# Designing an antibody Fv against a RelE/ParE family toxin

The target, a type II toxin-antitoxin system toxin from Methylocystis sp. MJC1: MSDHKLRLFWSPESEADLLDIWGEGARRFSTEIADTHLRDIHAAANRLIEHPFLSRQRDELRPGVRSIVVYPTVLFCRVAVDAVEVVRVLDGRRDLPTVFSTES

The starting Fv: VH: QVQLKQSGAELMKPGASVKISCKATGYKSRRRQIEWVKQRPGHGLEWIGEIYMIFGFANYNEKFKGKATLTADTSSNTAYMQLSSLTSEDSAVYYCARFTGRREGFSDPIALAFWGQGTSVTVSS VL: DIQLTQSPASLSASVGETVTITCRASGNIGNAVAWYQQKQGKSPQLLVYNANKLADGVPSRFSGSGSGTQYSLKINSLQPEDFGNYYCQHIGGIPPTFGGGTKLELK

A model of the two together, with the target as the first chain:
Amino acid sequence: MSDHKLRLFWSPESEADLLDIWGEGARRFSTEIADTHLRDIHAAANRLIEHPFLSRQRDELRPGVRSIVVYPTVLFCRVAVDAVEVVRVLDGRRDLPTVFSTES
Amino acid sequence: QVQLKQSGAELMKPGASVKISCKATGYKSRRRQIEWVKQRPGHGLEWIGEIYMIFGFANYNEKFKGKATLTADTSSNTAYMQLSSLTSEDSAVYYCARFTGRREGFSDPIALAFWGQGTSVTVSS
Amino acid sequence: DIQLTQSPASLSASVGETVTITCRASGNIGNAVAWYQQKQGKSPQLLVYNANKLADGVPSRFSGSGSGTQYSLKINSLQPEDFGNYYCQHIGGIPPTFGGGTKLELK
């Protein structure tokens, strides 16, 4: 109904995740590749502010959580009435149910 | 405690540019979005834009595109706002502000809990 | 853009009185509402977030309420330090917007 852009927020945990992802990418490959991956993550998040439900429902991990893949990572978010919050950005090979079950 | 320290007051001529700094300190000061807000007497508070400190990317209120440029120096945890082509309409107090932080990744409280002291910009005629 | 209409624009009250300030949104904003206090010459300070949750250190005489498009800030038993300006804010959407403010003065 409303044609407004959703506002994008990053949780403290997701910001820490981004630093870890950048550091691993820079160490394993190059700063240029690490920067590109962060740009790709940011671009994916920005698509969600226009089209939030492009993300997949992931209620099996935690109620209200959704995801979108930015290979090799997965961006996890929640959608509110006029905002999207990125809650985590994790390597997709991790044991996701365990990661979400240890967070209260 | 998070603290936001802004640069001092500026007296400027029309047509000039000014750059305001906002340095964040404290345990939870790193890696968060910095919001910029304009306050003019009689015009209330206006959101200018925000910068993602980790990415260095900014989002702007359309009203301020072309007027304001937001940048960040992640190593010093400092955000900057440059105002260009100054006019008397730009005379205001400018604040930087930050959201509340929570330990859990699914935190709900999103509000501007930390505000800088403000930077007064006066554009002489 | 979501417009916030804040009323009253100014209000005179005595210490010990209870006052209510309202904020009406032009569209549904859920719980994405904050309230701020700003004393003269100072920065805004957060009072209420998520429409009805008190920020740390805020006295319990402050309370927020509302949903959908209508929100209120209530101050029970005013104290001398409560006089100043109050703003509501919608923090979702682009751009996020503020109400026009309410000046609370000692009568």

The site covered a strand (R7 to W10), neighbouring helices (including E15, L18, L19 and H42), and the stretch from R78 to E85. Binder residues carry H: or L: for the heavy or light chain, numbered sequentially along each; unprefixed residues are the target's. All structures and binding effects were computed from models, not measured.

## F to E at position H:99

H:E99 made a far better predicted binder and was kept. The CDR-H3 phenylalanine had packed against R7 and F9, whereas glutamate formed a salt bridge with R7, plausibly a better match for that positive charge. H:Y52 also gained a hydrogen bond to the W10 backbone.

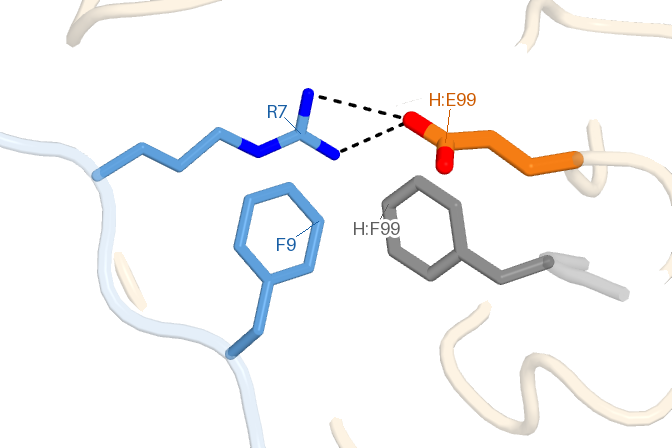
F to E at H:99 near R7 and F9, with the old side chain gray, the new orange and target residues blue. These views use one predicted model apiece and draw its polar contacts as dashes; the description keeps to bonds found in a majority of the models.

## F to Y at position H:57, I to L at position L:94

The predicted effect of H:Y57 with L:L94 was negative. Tyrosine kept H42 but lost the phenylalanine's packing on W10 and L18, while leucine held K5 and let go of R7. The pose shifted too, making the cause hard to place.

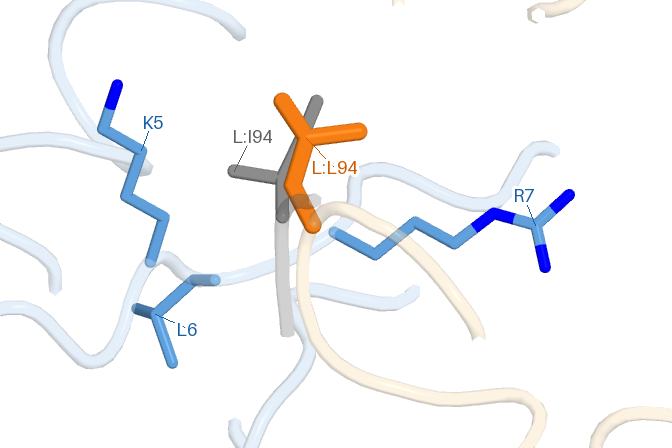
I to L at L:94, with K5, L6 and R7.

## F to L at position H:55, G to A at position H:105

Combining H:L55 and H:A105 ranked worse. Leucine stayed on L18 but traded L19, W22 and L38 for W10 and E15. Glycine had grazed E85 and V87; alanine made no lasting contact. Either replacement could have been responsible.

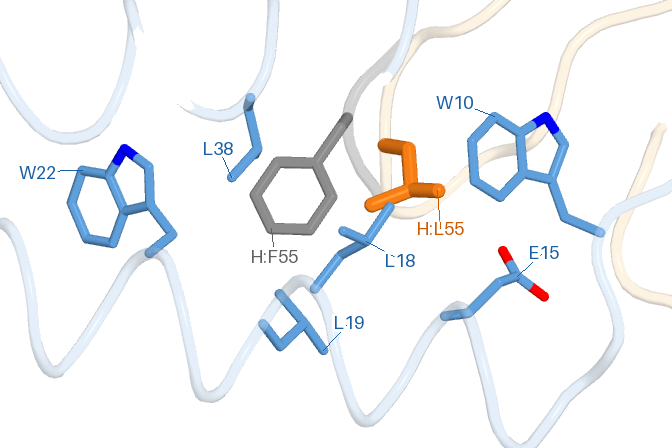
F to L at H:55, with W10, L18, L19 and W22.

## E to D at position H:50, Y to F at position H:52

H:D50 plus H:F52 brought a large predicted loss. Aspartate preserved the salt bridge to R7. Phenylalanine, lacking the hydroxyl, lost the hydrogen bond to the W10 backbone along with packing on F9, which makes it the likelier cause.

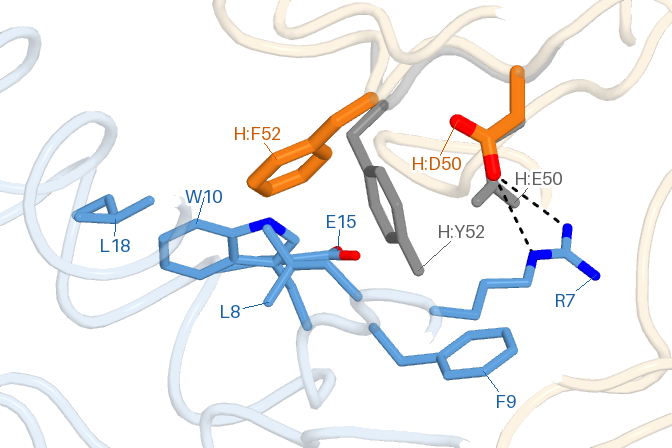
E to D at H:50 and Y to F at H:52, with R7, F9 and W10.

## F to L at position H:57, N to F at position H:59

The variant with H:L57 and H:F59 ranked far worse. Previously H:F57 had rested on W10, L18 and H42, and H:N59 had hydrogen-bonded to the L8 backbone. No reliable pose emerged, so the new contacts are unknown.

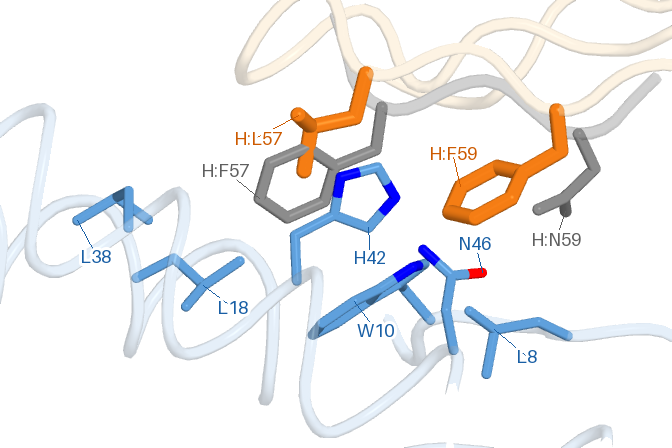
F to L at H:57 and N to F at H:59, laid onto the earlier pose near L8, W10 and H42.

## E to Q at position H:35, I to F at position H:54, F to D at position H:106

H:Q35, H:F54 and H:D106 together gave a much poorer predicted binder. Neutral glutamine gave up a salt bridge to R7, and aspartate lost the packing on R78 and backbone hydrogen bond to E85. New packing of H:F54 on L19 apparently could not compensate.

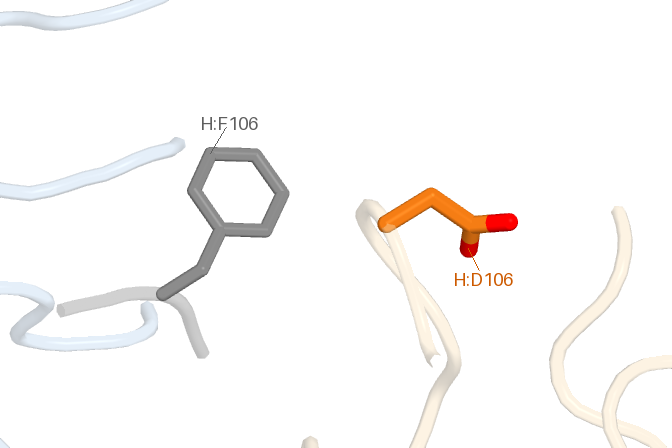
F to D at H:106, old binder laid onto the new pose, with no target residue close enough to draw.

## G to H at position H:105

H:H105 alone produced a predicted loss. Only faint contacts with E85 and V87 disappeared, which explains little. Glycine may allow a loop shape that other residues disfavor.

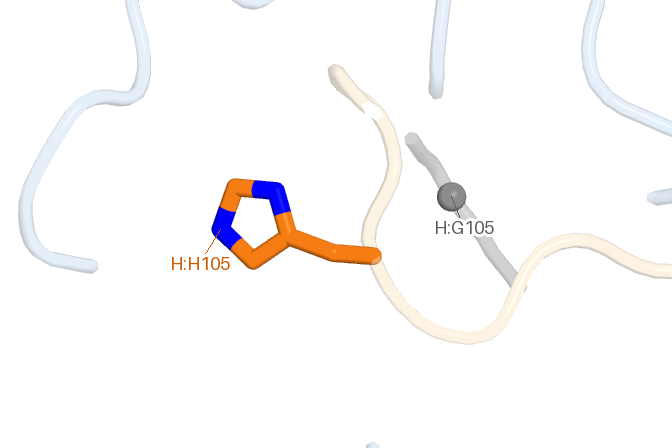
G to H at H:105, old binder laid onto the new pose, with no target residue within drawing range.

## R to W at position H:30, R to H at position H:31, R to Y at position H:32

With H:W30, H:H31 and H:Y32, the predicted effect was strongly negative. H:R30 had paired with E13 and H:R31 with E85, while H:R32 brushed E15. Stripping so much positive charge from CDR-H1 may have hurt beside these acids, but the variant's pose was too uncertain to tell.

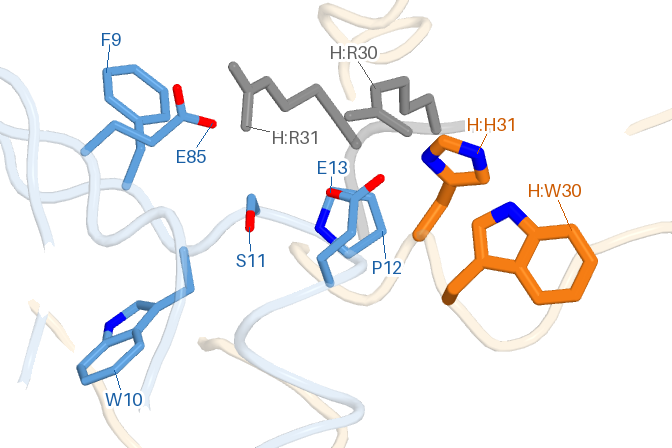
R to W at H:30 and R to H at H:31, laid onto the earlier pose near P12, E13 and E85.

## F to I at position H:55

H:I55 ranked about level with the best design so far and was not kept. Like leucine earlier, it packed on W10, E15 and L18, leaving L19, W22 and L38. The aromatic ring therefore seemed dispensable.

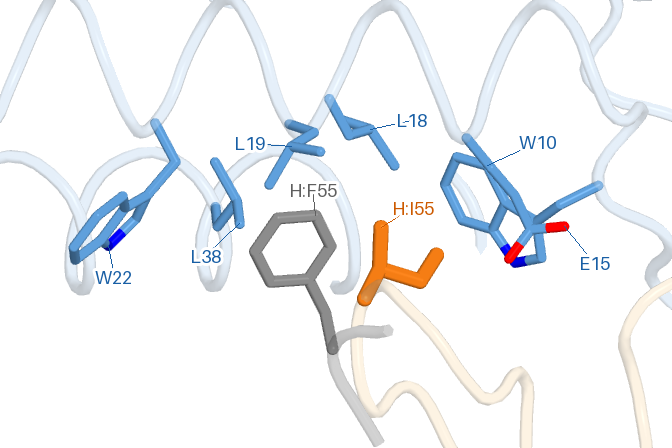
F to I at H:55, with W10, E15, L18 and W22.

## R to I at position H:31, F to I at position H:106, I to Q at position L:94

H:I31, H:I106 and L:Q94 delivered a predicted gain, and all were carried forward. Neither isoleucine held a stable contact in this model, so the old links to E85 and R78 went. Glutamine kept the backbone hydrogen bond with K5 and swapped R7 packing for I49.

Meanwhile, H:R32 gained a salt bridge with E15, packing on P12 and a hydrogen bond to the W10 backbone. That rearrangement may explain the gain, though no single replacement can be credited.

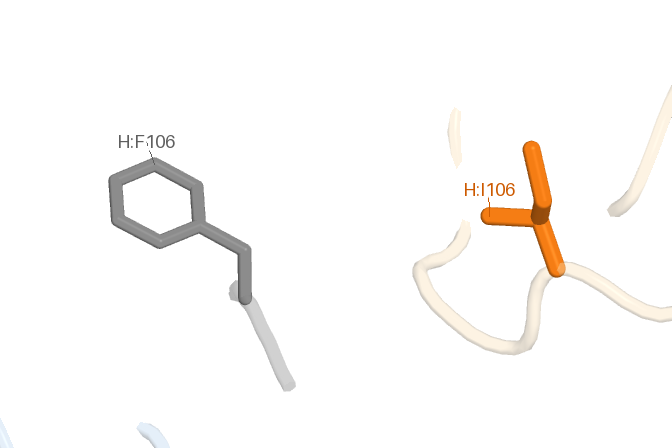
F to I at H:106, old binder laid onto the new pose, with no target residue near enough to show.

## F to I at position H:55, A to S at position L:32

Pairing H:I55 with L:S32 ranked better, and both stayed. Isoleucine retained only L18 from the ring's contacts. Serine hydrogen-bonded to D82, which alanine had hardly reached, and H:N59 gained a hydrogen bond to H42. Since H:I55 alone had been neutral in an earlier background, the serine hydroxyl was the likelier contributor.

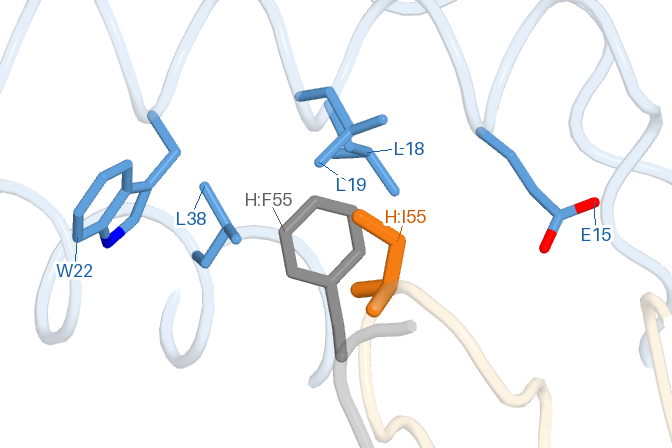
F to I at H:55, with L18, L19, W22 and L38.

## G to H at position L:30

L:H30 left predicted binding essentially unchanged and was dropped. Histidine packed on V81, which glycine had only skimmed, but covering this loop residue apparently added little.

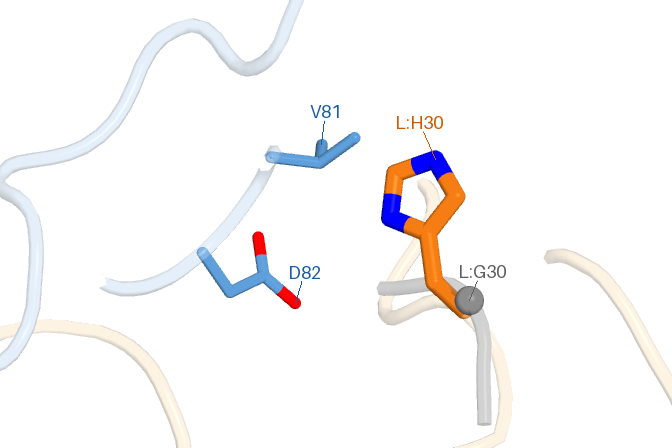
G to H at L:30, with V81 and D82.

## E to A at position H:50, I to Y at position H:110

H:A50 with H:Y110 was a better predicted binder and became the best design so far. Alanine surrendered a salt bridge to R7, while tyrosine reached F9, where isoleucine had made no consistent contact. H:Y52 also gained packing on F9 and E15. Aromatic packing may have outweighed a bridge that was expendable, since H:E35 still paired with R7.

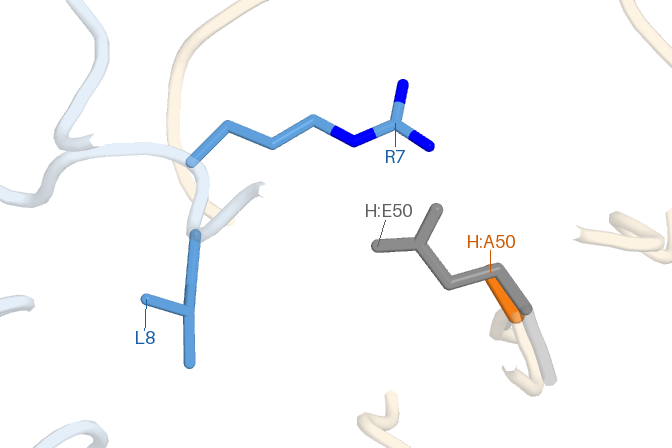
E to A at H:50, with R7 and L8.

## Y to H at position H:52, I to V at position H:54

H:H52 and H:V54 caused a large predicted loss. Valine still packed on L19. Histidine hydrogen-bonded to E15 but lost the tyrosine's packing on F9 and W10 and its bond to the W10 backbone. Both variants lacking this tyrosine lost that bond and fared badly, suggesting it matters.

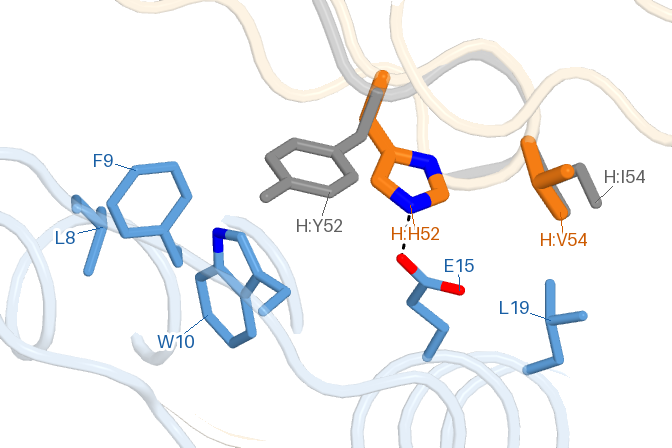
Y to H at H:52 and I to V at H:54, with F9, W10, E15 and L19.

## R to L at position H:103

H:L103 made no appreciable difference to the ranking and was not adopted. Arginine had scarcely touched P12, and leucine found no regular partner, so little seemed at stake.

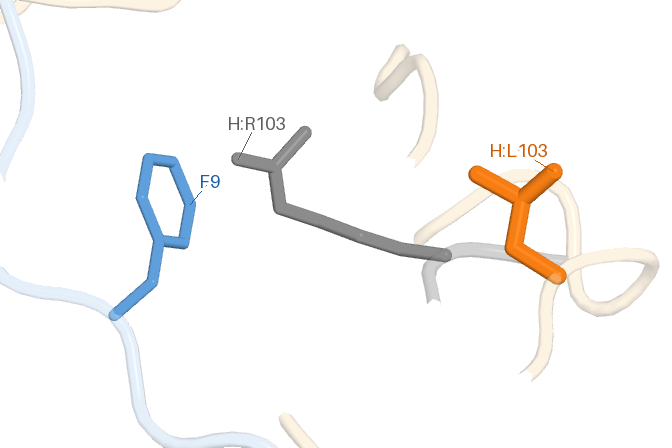
R to L at H:103, with F9.

## R to I at position H:32, G to V at position H:105

The combination of H:I32 and H:V105 ranked far worse. Isoleucine only grazed P12 and E15, losing the arginine's salt bridge and its hydrogen bond to the W10 backbone; H:R30 paired with E15 instead. Valine, like glycine, just brushed E85. The arginine looks important, but every variant replacing H:G105 had ranked worse, so both could have contributed.

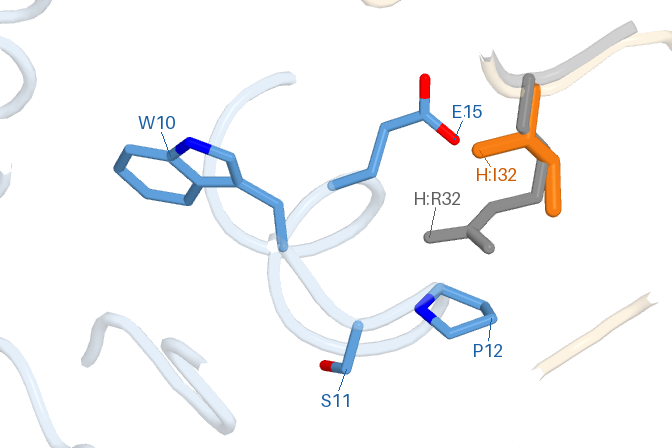
R to I at H:32, with W10, P12 and E15.

## G to F at position L:30, G to Q at position L:92

For L:F30 with L:Q92, the predicted effect was negative. Both packed on V81, and glutamine also touched D82 and hydrogen-bonded to the V81 backbone. However, L:S32 and L:H90 lost their hydrogen bonds to D82, suggesting that bulk in place of the glycines displaced more useful contacts.

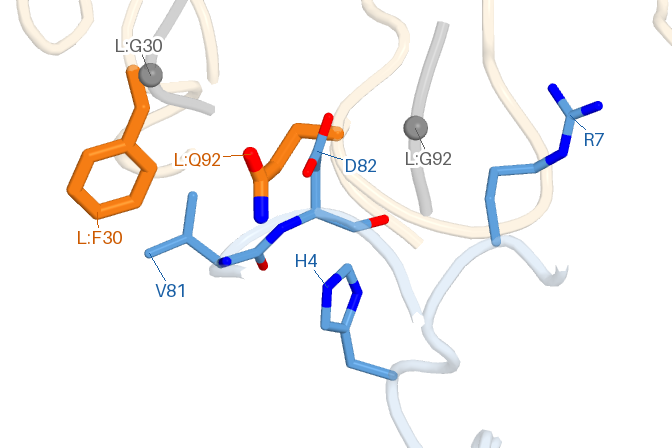
G to F at L:30 and G to Q at L:92, with V81 and D82.

## The final design and what the target wants

The overall best carried H:I31, H:A50, H:I55, H:E99, H:I106, H:Y110, L:S32 and L:Q94. It was a far better predicted binder than the start, with a confidently modelled interface.

Its sequence: VH: QVQLKQSGAELMKPGASVKISCKATGYKSRIRQIEWVKQRPGHGLEWIGAIYMIIGFANYNEKFKGKATLTADTSSNTAYMQLSSLTSEDSAVYYCARETGRREGISDPYALAFWGQGTSVTVSS VL: DIQLTQSPASLSASVGETVTITCRASGNIGNSVAWYQQKQGKSPQLLVYNANKLADGVPSRFSGSGSGTQYSLKINSLQPEDFGNYYCQHIGGQPPTFGGGTKLELK

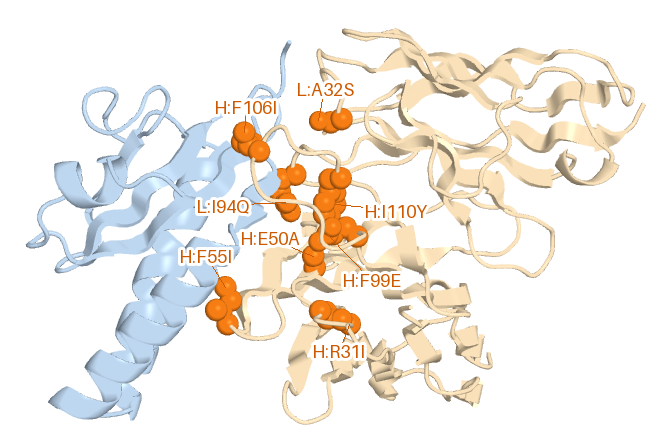
The final complex, target pale blue and binder pale orange, with side chains that differ from the start as orange spheres.

The predictions favor acidic side chains near R7. H:E35 held the final salt bridge, and H:E99 gave a large predicted gain on its own, although its bridge was not among the final model's main contacts. The acid at H:50 appeared optional.

Around F9, W10 and E15, they favor residues that both pack and bind the W10 backbone, namely H:Y52 and H:R32, with H:Y110 adding cover on F9. The helical face suits hydrophobic H:I54, H:I55 and H:F57, beside polar H:N59 for H42 and N46. D82 suits hydrogen-bond donors at L:S32 and L:H90. In the final model, H:I106 also packed along A80 and A83 to E85, and L:Q94 held K5.

The predictions argue against replacing H:G105. With less certainty, because the replacements came in groups, they also discourage removing H:Y52, H:R32, H:F57 or the charge of H:E35, and crowding D82 from L:92.